Designing a minibinder against mouse 5-hydroxyisourate hydrolase

How does a small protein cover a surface that mixes exposed strand backbone with nonpolar, aromatic and charged side chains? This is the problem posed by the site on mouse 5-hydroxyisourate hydrolase considered here. Burying nonpolar surface is generally favorable, but each polar group that loses its water needs a new partner. Nothing here rests on measurement; all structures and outcomes are computed predictions.

The target sequence is: MATESSPLTTHVLDTASGLPAQGLCLRLSRLEAPCQQWMELRTSYTNLDGRCPGLLTPSQIKPGTYKLFFDTERYWKERGQESFYPYVEVVFTITKETQKFHVPLLLSPWSYTTYRGS

The starting binder, 78 residues long, is: GEEELRRALVRALERILRRYESGEISANEMLREKIKAFVVYRAGLDGEEGPEIVQMNMVLLPEEEAVRAFRRTLEAVR

Folding the sequences together gives this model.
Amino acid sequence: MATESSPLTTHVLDTASGLPAQGLCLRLSRLEAPCQQWMELRTSYTNLDGRCPGLLTPSQIKPGTYKLFFDTERYWKERGQESFYPYVEVVFTITKETQKFHVPLLLSPWSYTTYRGS
Amino acid sequence: GEEELRRALVRALERILRRYESGEISANEMLREKIKAFVVYRAGLDGEEGPEIVQMNMVLLPEEEAVRAFRRTLEAVR
């Protein structure tokens, strides 16, 4: 099966260790009308590179509001660390089904950061 | 390669620590600079140029805790 460019990608780096955040649970949801409810599309775990391949497929993408939920408290507890944030959510809107989105995340027990590149 | 980027990260973190030790920046400013250094490192691994921080959420820590957190990271990446 071709892994041609996924329309939605993420990459999570653990800035306490300097390594990719492996084993972080992610839940992808889309806001569905008419009830304005989040519909979970996928639950996935980051791999050894801190990525979730196939998070959203080209056939699944449609314009809408999406949410990535990162179960960060669980991630830190498994590593013997307490964290300030119980979880992290990144909410974004896709307006054209041809767009590609990359949502990188940097984590520490006390911070989270997103950035964009050109 | 990846090893070259890691070494650059280590050098950046060491420079940041020296700025803290000299009194140029506070402990929490040092943690903020750490995040910026990791943004550059992460973007480099992805082959991206000119990363721009979109959102940075950070809890301000007591000085001793911030210093311990920074030093633990530096030790881990060396």

In the starting model, the binder's second helix lies across target L13, L106 and Y115. Its strand pairs with the backbone of target Y112, T114 and R116, and its third helix meets the target loop from T15 to S17. Each round makes replacements in the best binder so far, called the reference.

When K34N, E48Y, V59F and V77S are introduced into the starting binder, predicted binding declines. Position 34, in the second helix, loses its hydrogen bond to the backbone of target T15, and position 77 loses a marginal contact. In the binder's loops, Y48 adds contact with target H102 and F59 with target W110. The added aromatic packing is evidently not enough, though no single replacement can be blamed.

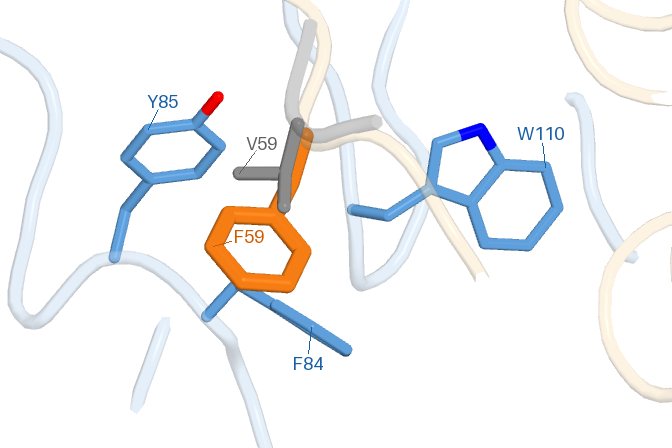
V59F is shown with target F84, Y85 and W110; in the close-ups, old side chains are gray, new ones orange and target residues blue. Only one of the repeated predictions is pictured each time, with dashes for its possible hydrogen bonds; the text goes by what most predictions agree on, which may be fewer bonds.

In the second round, Q55E improves predicted binding. This strand position keeps its backbone pairing with target T114 and gains a further backbone hydrogen bond to that residue, while binder E52 settles against target R116. The gain may reflect a better seated strand, since no salt bridge appears for the new glutamate. This variant becomes the reference.

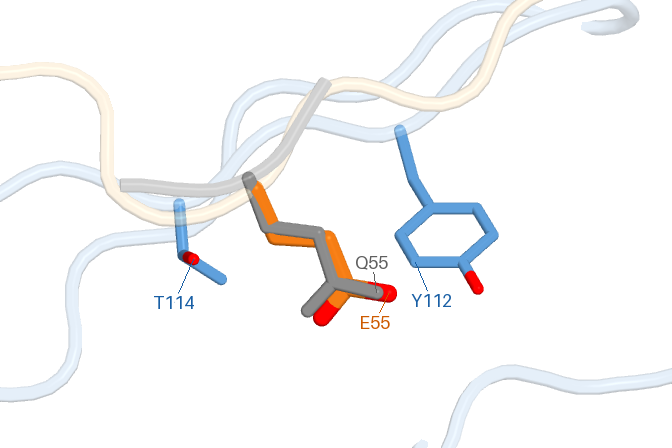
Q55E is shown with target Y112 and T114.

If N57V and V59K are made, binding is likely to be far poorer. In the reference, binder N57 hydrogen bonds to and lies against target Y112, and V59, just past the strand, touches target F84 and Y85. The variant cannot be placed reliably on the target, so its contacts are unknown. Valine's inability to form side-chain hydrogen bonds may matter, but this round cannot separate the replacements.

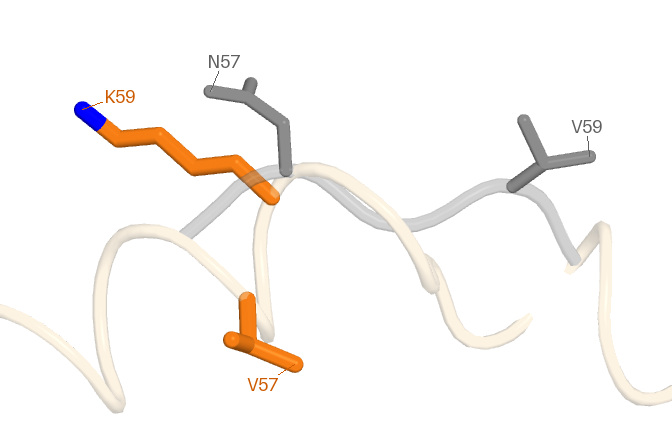
N57V and V59K are shown with the old binder laid onto the new pose.

Following R42N, N57F, V59M and T73F, the binder is predicted to bind far more weakly. These replacements disturb the second helix over target L13 and L106, the strand and loop beside target Y112 and F84, and the third helix at target T15 and A16. No trustworthy arrangement of the complex emerges. Bulky rings may fit poorly where small polar side chains sat, but the cause is unresolved.

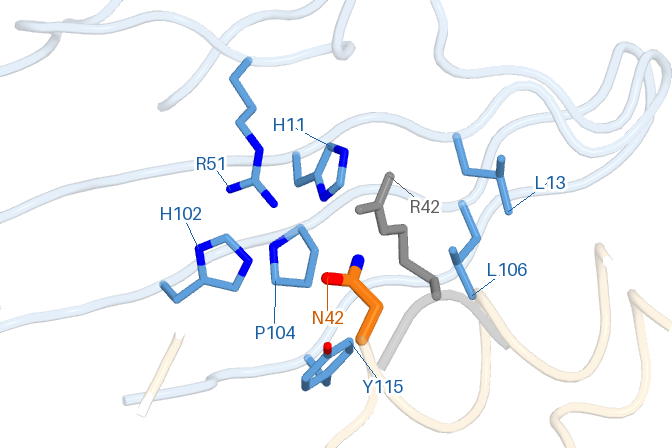
R42N is shown with target H11, L13, R51, L106 and Y115 among its neighbors.

The next replacement is P51D, and the computed outcome is a large decline. The proline, in the loop leading into the binder's strand, rests against target Y115. Aspartate gives up that contact and only grazes target R116, while binder E52 loses its packing there. Proline probably supplies both a nonpolar face for the tyrosine and a stiff entry into the strand, and aspartate offers neither.

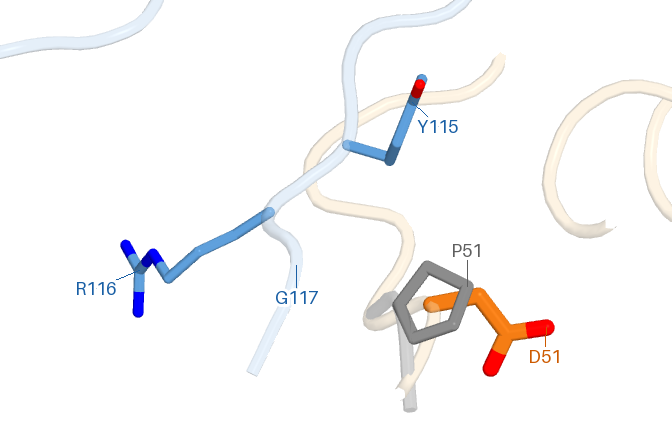
P51D is shown with target Y115, R116 and G117.

The variant with K34M and R42L is predicted to be strongly affinity-enhancing. Both positions lie in the second helix. Methionine trades the hydrogen bond to target T15 for packing against target W110, which binder I35 now also reaches. Leucine keeps the arginine's packing against target H11, L13, L106 and Y115 while removing a positive charge near target R51. It plausibly avoids both repulsion and the cost of burying a charge. Both replacements enter the reference.

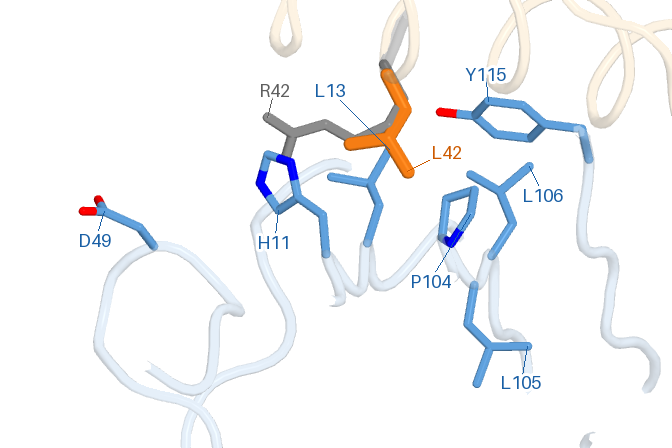
R42L is shown with target H11, L13, L106 and Y115 among its neighbors.

When V59K and R72E are introduced into this reference, predicted binding holds steady. Lysine loses contact with target Y85 but keeps target F84 and the backbone hydrogen bond to target W110. Position 72, in the third helix, has no lasting contact either way. The reference stays. Tolerance of K59 here casts suspicion on N57V in the third round, although the backgrounds differ.

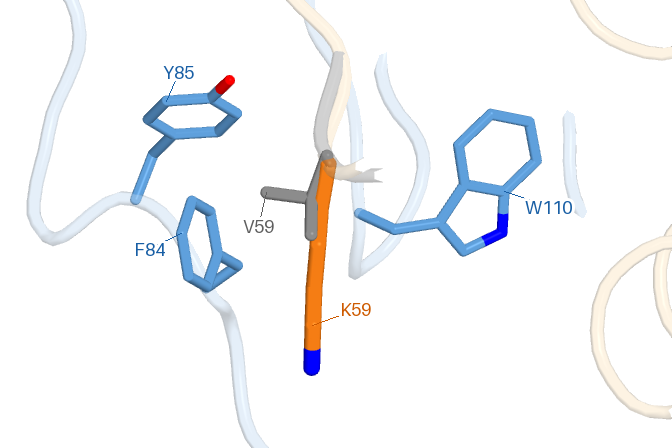
V59K is shown with target F84, Y85 and W110.

Together, M34K and E55Q have no clear effect on predicted binding. Lysine leaves target W110 and recovers the hydrogen bond to target T15, and glutamine keeps the hydrogen bonds to target Y112 and T114. The variant is not adopted, but it is instructive. It differs from the starting binder only by R42L, so that leucine appears to account for most of the gain so far.

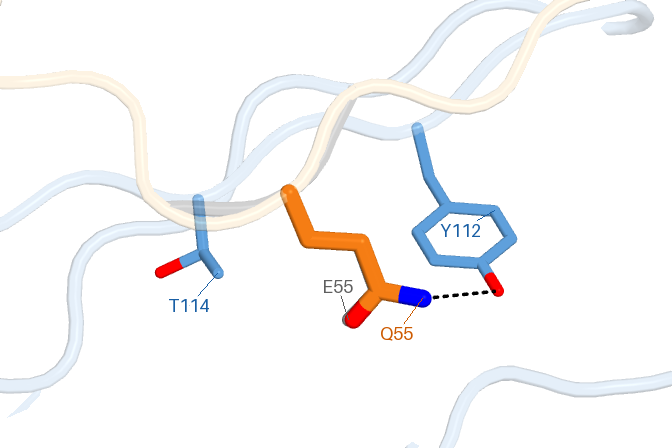
E55Q is shown with target Y112 and T114.

If F38W, V39M, D46H and I53L are made, binding is likely to be poorer. In the second helix, W38 reaches target L106 while M39 loses it. H46 keeps a hydrogen bond to target H11 but lacks the aspartate's hydrogen bond to target H102 and salt bridge with target R51. Strand position 53 stays marginal. Loss of the polar network is a reasonable explanation, though altered packing may contribute.

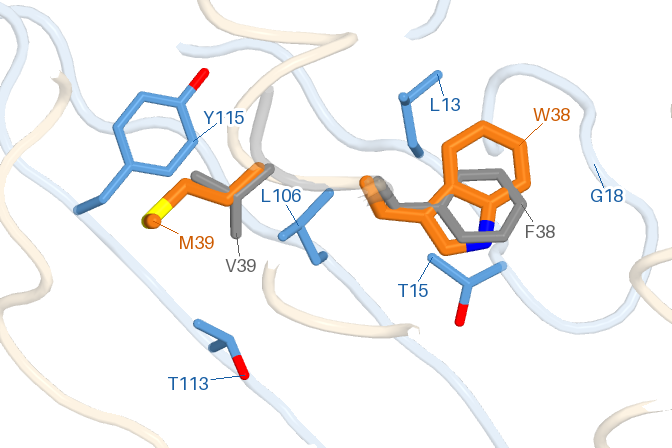
F38W and V39M are shown with target L13, T15, G18, L106, T113 and Y115.

Following F38G, the binder is expected to bind far more weakly. The phenyl ring covers target L13, T15 and G18, whereas glycine scarcely reaches the surface. Binder D46 also loses its contacts with target H11 and R51. Removing the ring probably leaves a hollow, and glycine may loosen the helix enough to affect residues two turns away.

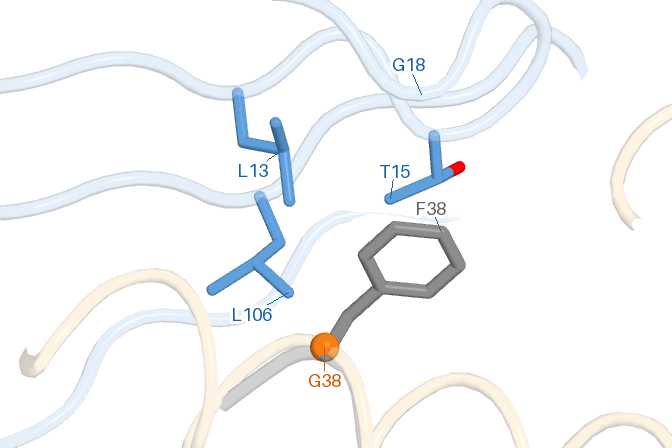
F38G is shown with target L13, T15, G18 and L106.

The binder next receives E33D and R72E, and the computed outcome is essentially no change. Neither helical position holds a lasting target contact before or after, which probably explains the tolerance. Contacts shift elsewhere, including a new salt bridge between binder E52 and target R116, without net benefit. The reference is retained.

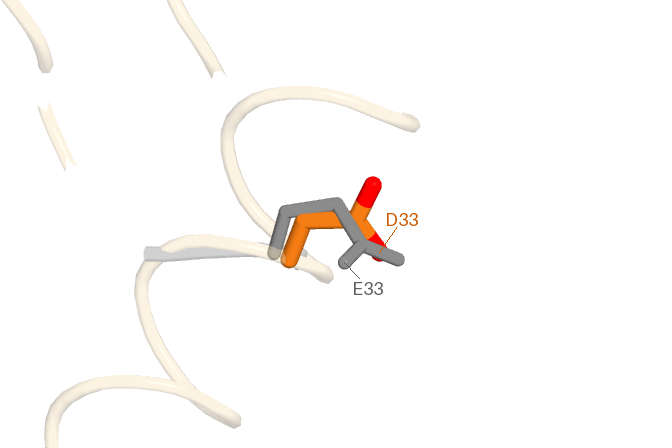
E33D is shown on the binder, with no target residue near enough to draw.

The variant with I53S, N57H, V59M and T73N is predicted to be affinity-lowering. H57 keeps backbone pairing and packing with target Y112 but loses the asparagine's additional hydrogen bond. N73 loses the threonine's hydrogen bonds to the backbone of target T15 and A16. M59 exchanges packing with target Y85 for W110, and position 53 remains peripheral. The lost bonds suggest that polar side chains need suitable geometry here, though none is tested alone.

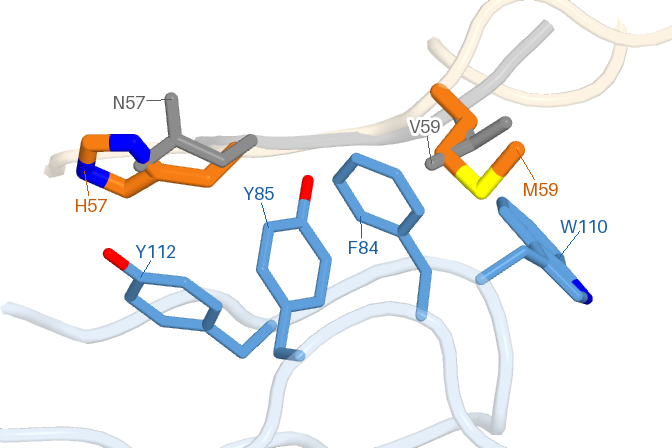
N57H and V59M are shown with target F84, Y85, W110 and Y112.

When E48L, V59K, R72E and T73S are introduced, predicted binding improves slightly. L48 leaves target G117 and brushes target H102 and Y115, K59 keeps target F84, and E72 only skims target A16. Serine preserves a hydroxyl at position 73 and the hydrogen bond to target T15, though not to A16. These contacts do not clearly explain the small gain. All four replacements pass into the reference.

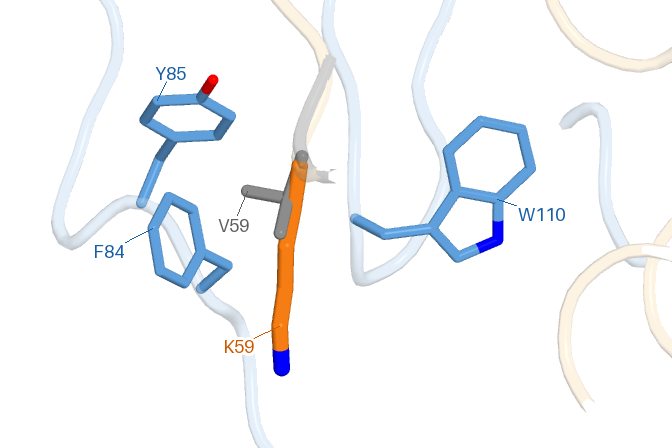
V59K is shown beside target F84, Y85 and W110.

G50D greatly weakens predicted binding. This loop glycine makes only glancing contact with target R116 and G117, yet the variant has no dependable modelled placement. Glycine can adopt backbone angles that are costly for other residues, so the loop may need it to lead the binder's strand onto the target.

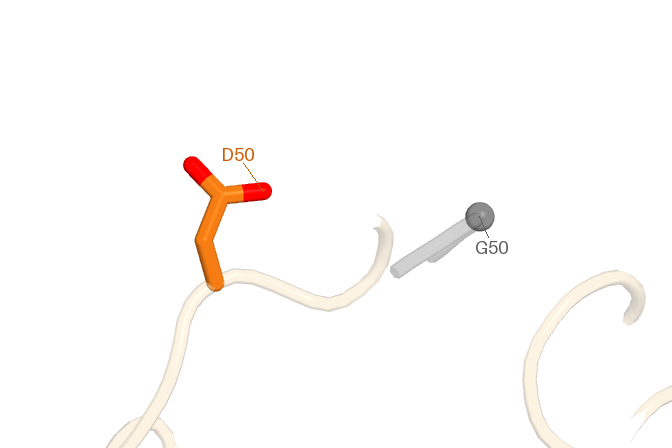
G50D is shown with the old binder laid onto the new pose.

If L48E is made, binding is likely to be comparable. The restored glutamate returns to target G117 in place of the leucine's faint contacts with target H102 and Y115. Leucine thus seems unnecessary for the earlier slight gain, although it stays in the reference.

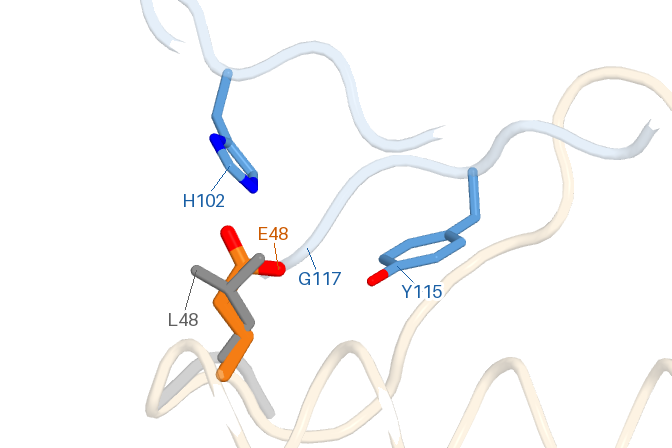
L48E is shown with target H102, Y115 and G117.

Following V39R and L42G, the binder is predicted to bind far more weakly. Both original side chains lie against target L106 and Y115, and L42 also covers target H11 and L13. The variant's position on the target is too uncertain to interpret. Adding a charge to this patch while removing the leucine probably undoes its nonpolar packing.

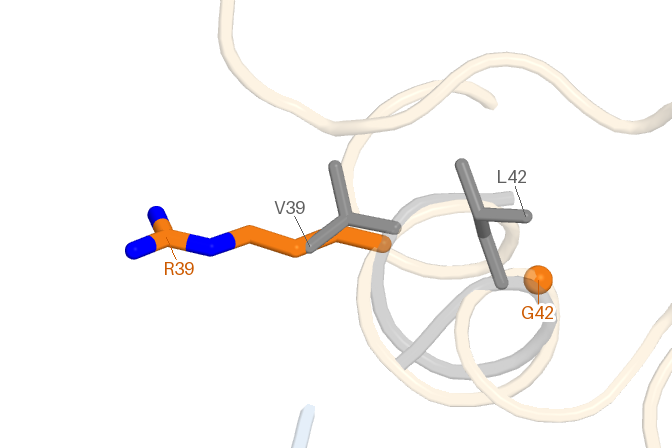
L42G and V39R are shown with the old binder laid onto the new pose.

Another round makes I35H, V39W, E49H and A76T, and the computed outcome is a large decline. H35 gains a hydrogen bond to target S111, W39 spreads across target P104, L106 and T113 to Y115, and T76 keeps target S17. However, H49 loses backbone pairing with target S118, and binder L42 and A43 lose target Y115. The tryptophan may crowd out its neighbors, a reminder that wider contact at one position need not mean a better fit.

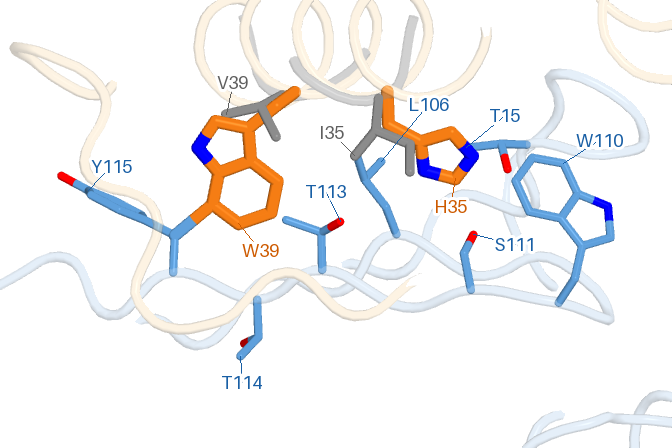
V39W and I35H are shown with target T15, L106, W110, S111 and T113 to Y115.

The variant with F38L and P51Y is predicted to be affinity-lowering. L38 still touches target L13 and T15, and Y51 still touches target Y115 while adding a backbone hydrogen bond to target S118. Elsewhere, binder M34, Y41 and I53 lose packing against target W110, L13 and T113, respectively. A smaller side chain at 38 or a less constrained loop could shift the binder, but the two cannot be told apart.

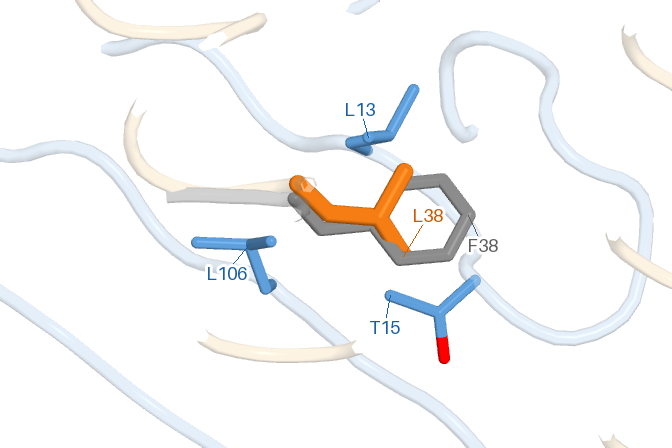
F38L is shown with target L13, T15 and L106.

The best design overall is the reference from the thirteenth round. It carries K34M, R42L, E48L, Q55E, V59K, R72E and T73S, has a confidently modelled interface, and is predicted to bind far better than the starting binder.

Its sequence is: GEEELRRALVRALERILRRYESGEISANEMLREMIKAFVVYLAGLDGLEGPEIVEMNMKLLPEEEAVRAFRESLEAVR

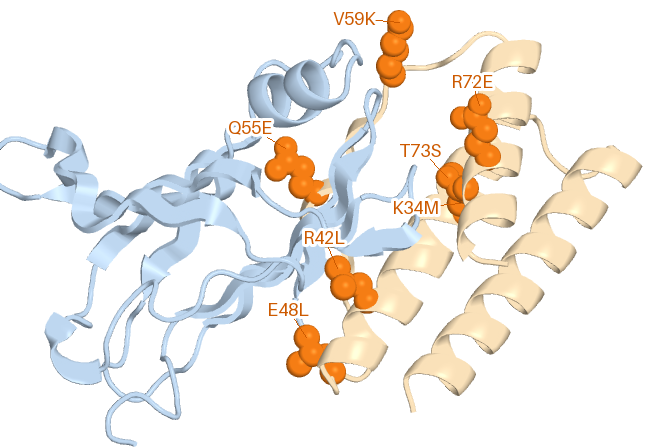
The final complex is shown with the target pale blue, the binder pale orange and side chains that differ from the start as orange spheres.

For this target, the predictions favor a nonpolar helical face over target L13, L106 and Y115. The clearest preferences are leucine over arginine at binder position 42 and phenylalanine over glycine at 38. The best designs also keep a compact valine at 39 and an aspartate at 46 that pairs with target H11, H102 and R51.

They also favor a strand paired with target Y112 to R116 and entered through binder G50 and P51. Asparagine at binder position 57 and a small hydroxyl side chain at 73 look useful, though that evidence comes from combined replacements. Binder positions 33, 34, 48, 55, 59 and 72 tolerate some variation. The predictions argue against positive charge near target R51, against glycine, charge or excess bulk in the middle of the nonpolar face, and against aspartate in place of the glycine or proline before the strand.